A binder to this site on the DUF493 domain-containing protein from Gammaproteobacteria faces a mixed surface. Nonpolar side chains on the target's strands lie among lysines, hydroxyl groups and a polar loop, so covering the greasy parts also means displacing water from groups that need a partner. All structures and binding effects described here are computed, and none has been tested by experiment.

Target sequence: MNSKTPPDQTCSQDGFDLIDYPCDFAFKALCRVDKSAAESASEVMRQLVLAHVPESSLIETHVNQSRTGKFESVTLTVHLTAREELEAIYRSVSASPLVVMTL

Starting design, a 63-residue minibinder: NNNKKKKKKSLFKLYKGIEEYIRTTFDELKEAIKKDKDKDEAIDLIIFVTEQVIEEIIEHLLQ

Here is the predicted structure of the unmutated complex.
Amino acid sequence: MNSKTPPDQTCSQDGFDLIDYPCDFAFKALCRVDKSAAESASEVMRQLVLAHVPESSLIETHVNQSRTGKFESVTLTVHLTAREELEAIYRSVSASPLVVMTL
Amino acid sequence: NNNKKKKKKSLFKLYKGIEEYIRTTFDELKEAIKKDKDKDEAIDLIIFVTEQVIEEIIEHLLQ
């Protein structure tokens, strides 16, 4: 149902099981920029991540803009303690209407 | 041990990037053209997606 391809049912479910926890994991969300919006895409993505992990676990946020500024990538480096956090973050981020794709 | 898991994680990210790229570029561009949407925005999106996927591939292959 999600128009973005979430990683929630990867063809290799062993990928999530093979990750050693705790770890630092970089989520990348390619987002549409809406200049009329009250919050930037990076602020929205940070809020989605912080719904699942404490603020101290959000290590870094990096933003790259497209040539015209109509799109931007938000890279969030997060300290994960369990697989459930990885899955929850991907699910929440990919469900956002701002997100074109997740990496 | 963990070295094989790190290689599998890198391959997972590569596959995810390729699959997302193919789906997004093919379906989204066709829908944008079909609906007579702003071609400049569609081109900008495709260039940006391409750059971000390539960046992920380079980061995992070349470090």

The starting design lays its second helix across the target's strands, with further contacts from its first helix and N-terminal loop. It serves as the working design until a variant improves on it.

The variant with N to D at position 2, R to K at position 23 and L to M at position 45 is predicted to be affinity-preserving. Neither D2 nor K23 holds a steady contact. In the second helix, M45 rests against target F71 and V100 as leucine does, suggesting that a similar nonpolar side chain can fill this space. The working design is unchanged.

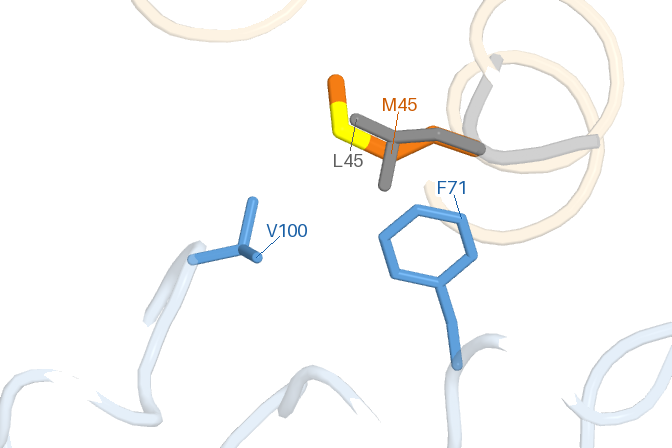
L to M at binder position 45, with the old side chain gray, the new one orange and target F71 and V100 blue. Each close-up shows one of several predicted models, with close polar atoms joined by dashes; the text follows the consensus of the predictions, so the two can differ.

Combining E to H at position 28 with Q to W at position 52 is expected to roughly preserve affinity. Binder position 28 only grazes the target either way. W52 gives up hydrogen bonds to target K28 and S73 but covers more surface, including A29, M101 and L103, while binder E59 replaces E55 in a salt bridge to K28. Added packing may offset the lost bonds. Neither substitution is kept.

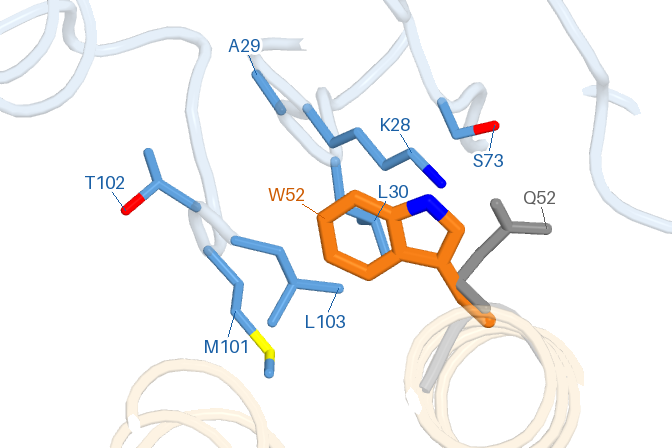
Q to W at binder position 52, among target K28, A29, L30, S73, M101 and L103.

Versus the working design, E to N at position 41 with L to S at position 45 is predicted to bind worse. The original E41 lies against target K70 and F71, and L45 against F71 and V100. The variant cannot be placed reliably, so its contacts are unknown. Small, polar serine plausibly covers that patch poorly, though position 41 may share the cost. Both substitutions are dropped.

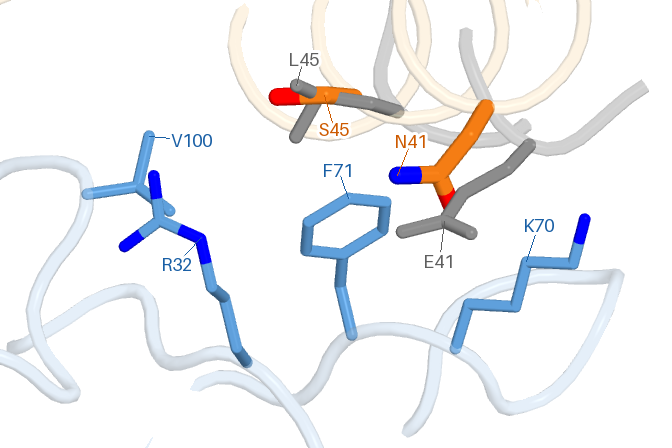
E to N at binder position 41 and L to S at position 45, near target R32, K70, F71 and V100.

Modeling estimates that E to V at position 19, F to Q at position 48 and Q to M at position 52 together greatly diminish binding. Binder E19 has no lasting contact, but F48, in the second helix, nestles among target L30, N64, Q65, S66, F71, E72 and S73. No dependable pose emerges. Losing the ring is a likely cause, although methionine also cannot replace the hydrogen bonds of Q52. The working design stands.

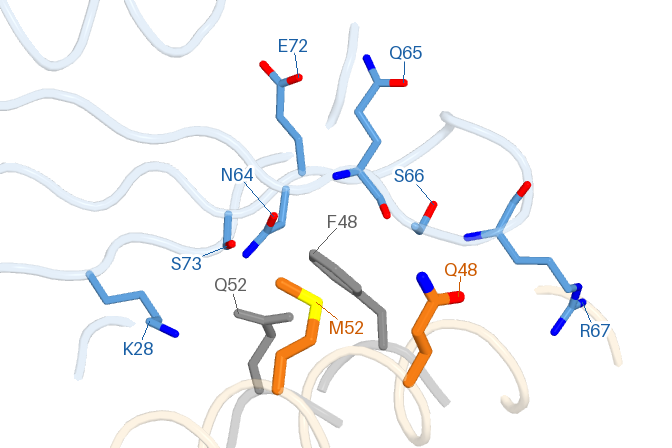
F to Q at binder position 48 and Q to M at position 52, overlaid on the earlier pose beside target K28, N64, S66 and S73.

The variant with K to R at position 13 and F to T at position 48 is predicted to be strongly affinity-lowering. In the binder's loop, K13 touches target F25 and L103 and hydrogen bonds to the backbone of A26 and L103. The new arrangement is uncertain, but arginine retains the charge whereas threonine is far smaller than phenylalanine, making position 48 the likelier cause. Neither is adopted.

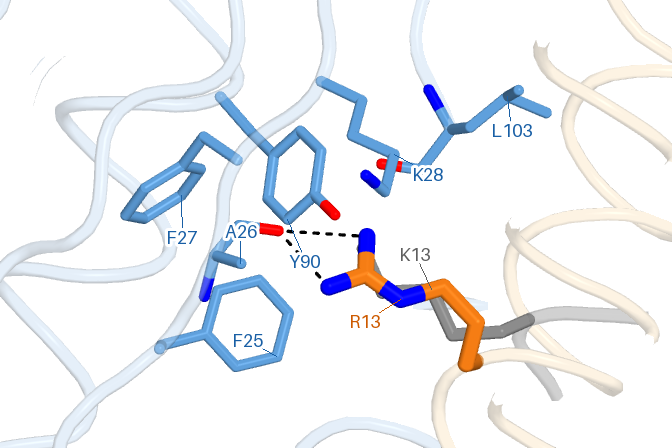
K to R at binder position 13, near target F25, A26, Y90 and L103.

Together, N to Q at position 2, E to Q at position 41 and F to H at position 48 are predicted to reduce affinity sharply. Binder E41 and F48 both originally contact target F71, and the variant has no clear placement. Histidine is aromatic but smaller and more polar, so a ring alone may not suffice here. The set is discarded.

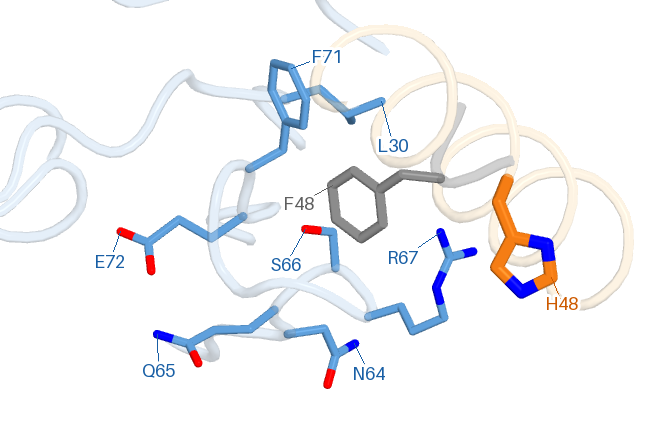
F to H at binder position 48, overlaid on the earlier pose among target L30, N64, S66 and F71.

Against the working design, Y to W at position 21, L to M at position 45 and F to L at position 48 are computed to bind far worse. Binder Y21 only brushes target M101, and M45 is tolerated in an earlier variant. With no trustworthy pose, one inference is that leucine lacks the broad, flat face needed at position 48, though the bulkier W21 could also interfere. None carries forward.

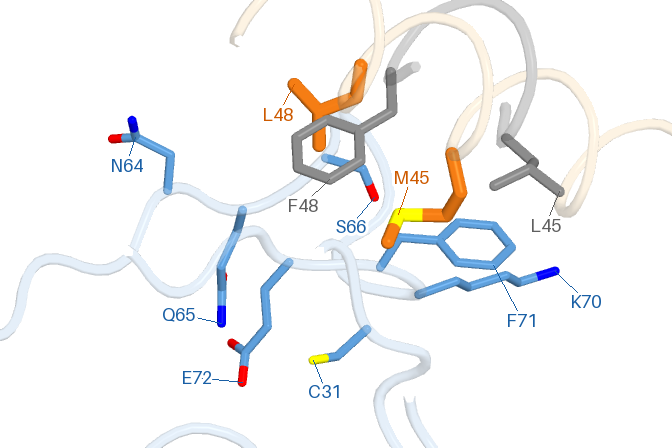
L to M at binder position 45 and F to L at position 48, overlaid on the earlier pose near target N64, S66, K70 and F71.

Modeling suggests that D to E at position 38 with Q to E at position 52 leaves binding about the same. E52 forms a salt bridge with target K28 and hydrogen bonds to N64 and S73. However, binder E55 loses its bridge to K28, and loop position 38 loses its bridge to target K70. Gains and losses may cancel, and the working design stays.

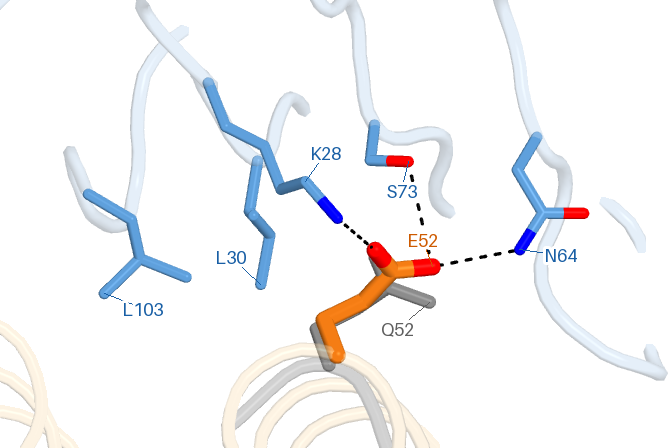
Q to E at binder position 52, beside target K28, L30, N64, S73 and L103.

The variant with N to R at position 2, D to W at position 44 and F to S at position 48 is expected to be strongly affinity-lowering. Binder D44 originally hydrogen bonds to target S66 and T68. The new contacts are unresolved, but removing both that carboxylate and the F48 ring probably strips two neighboring anchors from the second helix. The variant is set aside.

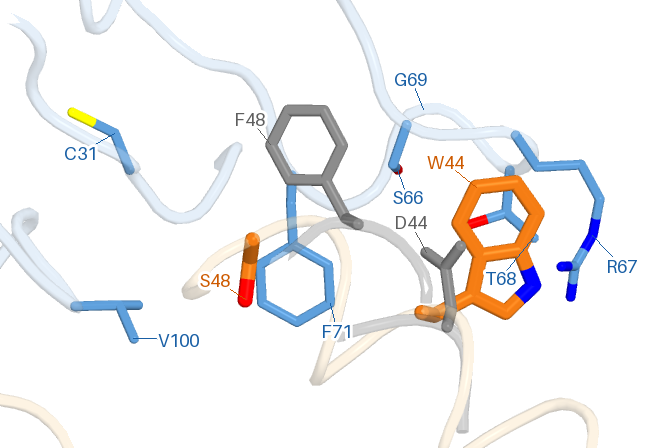
F to S at binder position 48 and D to W at position 44, overlaid on the earlier pose near target S66, R67, T68 and F71.

Pairing D to E at position 44 with V to G at position 49 is predicted to enhance affinity. One methylene longer, E44 keeps the bonds to target S66 and T68, adds hydrogen bonds to the backbone of R67, T68, G69 and K70, and forms a salt bridge with K70. A loop's backbone NH groups are well suited to cradling a carboxylate. G49 loses most of valine's packing against target L30 and M101, while binder T24 settles onto V100 and M101 and binder E20 bonds to T102. The reach of E44 is an appealing explanation, but neither substitution is tested alone. Both enter the working design.

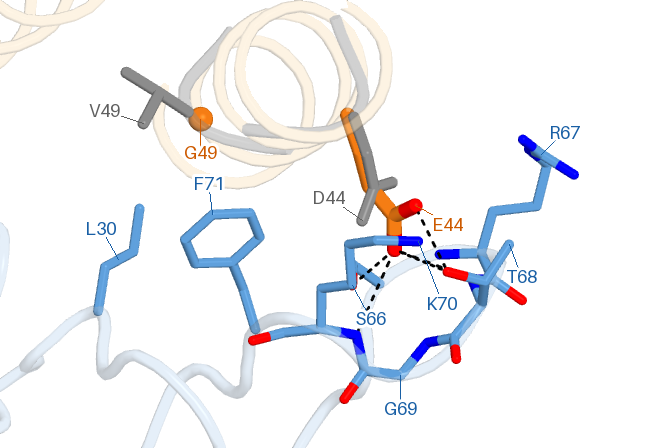
D to E at binder position 44 and V to G at position 49, with target L30 and the stretch from S66 to F71.

Versus this new working design, E to L at position 20 with Q to Y at position 52 is predicted to bind far worse. In the first helix, L20 loses glutamate's contact with target M101 and its hydrogen bonds to T102. Y52 packs broadly and bonds to the backbone of target K28, A29 and L103, but the binder shifts and loop contacts break, including binder K13 to target A26. Since bulky W52 is tolerated earlier, position 20 may matter more. Neither substitution is retained.

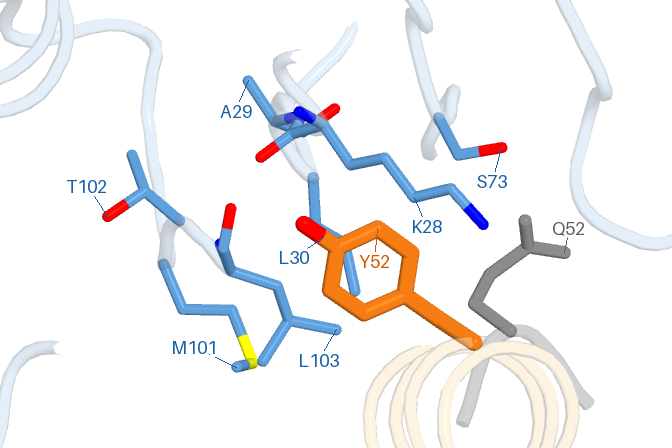
Q to Y at binder position 52, among target K28, A29, L30, S73, M101 and L103.

Modeling estimates that G to R at position 17, L to M at position 45 and E to D at position 55 diminish binding. R17 reaches from the loop to the backbone of target L103, and M45 keeps leucine's partners, but the shorter D55 loses the salt bridge to target K28. The binder also moves, pulling its E20 from target M101 and the T102 backbone. These losses may outweigh the new bond, and the working design remains.

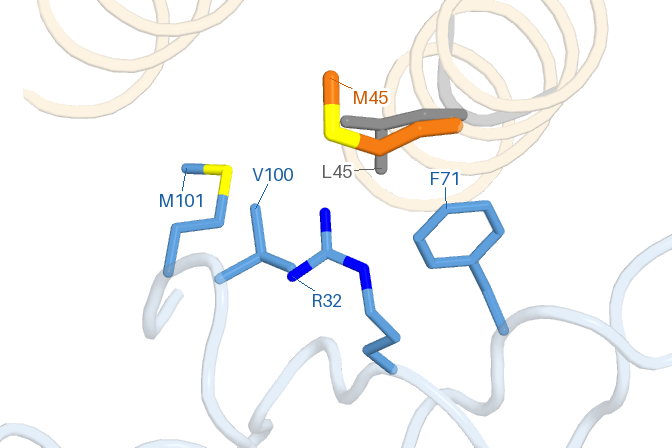
L to M at binder position 45, near target R32, F71, V100 and M101.

The variant with E to L at position 20 and E to I at position 44 is predicted to be strongly affinity-lowering. It yields no reliable pose. Neither nonpolar side chain can reproduce the glutamates' hydrogen bonds, to target T102 and to the S66 to K70 loop respectively, which plausibly explains the drop. Both glutamates stay.

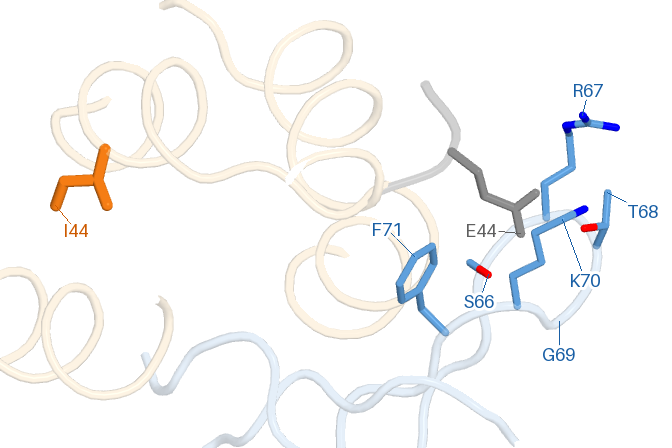
E to I at binder position 44, overlaid on the earlier pose beside target S66 through F71.

Combining K to F at position 16 with E to H at position 44 is expected to reduce affinity greatly. Binder K16 originally leans on target Y90, and the variant's placement is uncertain. Histidine lacks the negative charge that seems to suit target K70 and the nearby backbone, although F16 may contribute too. The pair is dropped.

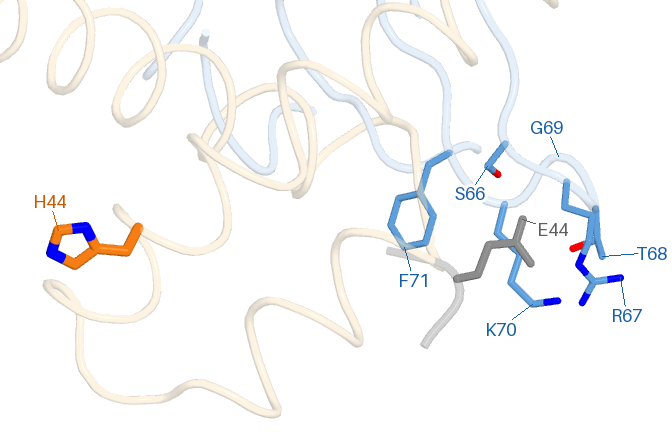
E to H at binder position 44, overlaid on the earlier pose beside target S66 through F71.

Relative to the working design, G to R at position 17 with E to S at position 28 is computed to bind worse. S28, in the first helix, loses a salt bridge to target R32. R17 again bonds to the backbone of target L103, and binder E20 again loses contacts with M101 and T102. The recurrence suggests that arginine displaces E20, though the lost bridge may also count. Neither substitution is kept.

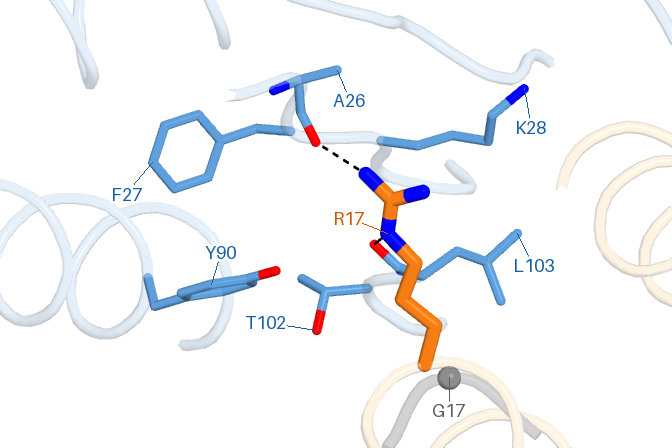
G to R at binder position 17, near target A26, K28, Y90, T102 and L103.

Modeling estimates that T to V at position 24, Q to E at position 52 and E to Q at position 55 greatly boost binding. E52 makes a salt bridge with target K28 and hydrogen bonds to N64 and S73, while neutral Q55 only skims the surface. The earlier E52 variant, which retains E55, shows no net gain, so avoiding two acids competing for one lysine may help. The pose also changes: V24 leaves target V100 and M101, binder K8 meets target T77, and binder K9 pairs its backbone with target D24, as some older loop contacts disappear. No single substitution can be credited, and all three are adopted.

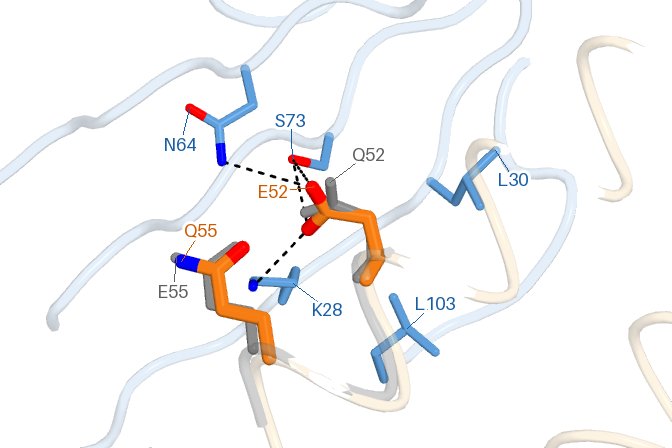
Q to E at binder position 52 and E to Q at position 55, beside target K28, L30, N64, S73 and L103.

This variant is the best overall. It differs from the start by V24, E44, G49, E52 and Q55, has a confidently modeled interface and is predicted to bind far better.

Final sequence: NNNKKKKKKSLFKLYKGIEEYIRVTFDELKEAIKKDKDKDEAIELIIFGTEEVIQEIIEHLLQ

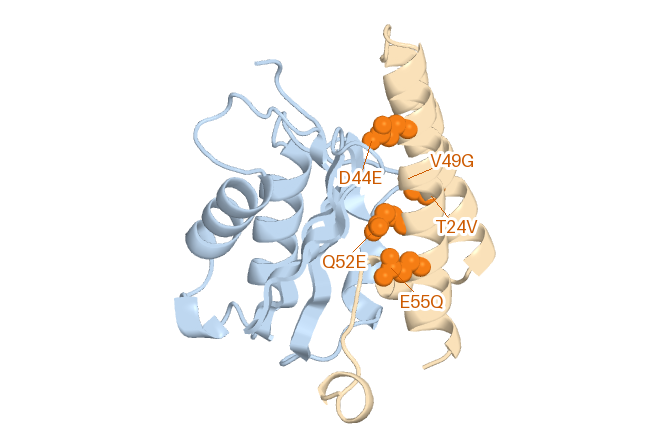
The final complex, with the target pale blue, the binder pale orange and side chains that differ from the start as orange spheres.

The predictions favor a second helix with a nonpolar center flanked by acids. Binder F48 fills the patch around target L30, N64 and F71, supported by leucine at position 45, where methionine also appears acceptable. On one side, E44 reaches into the target's S66 to K70 loop. On the other, E52 and E56 pair with target K28, alongside a neutral residue at position 55. In the final pose, the binder's loop adds backbone hydrogen bonds from K9 to target D24 and A26, and nonpolar packing through L11 and L14.

The predictions disfavor smaller or more polar replacements for binder F48, bulky residues lacking a carboxylate at position 44, and probably serine at 45, leucine at 20 and arginine at 17. Large aromatics at position 52 add contacts without a predicted benefit. Each of these preferences is inferred from substitutions made in combination, but together they favor keeping the phenylalanine buried and giving the target's polar loop and K28 carboxylates long enough to reach them.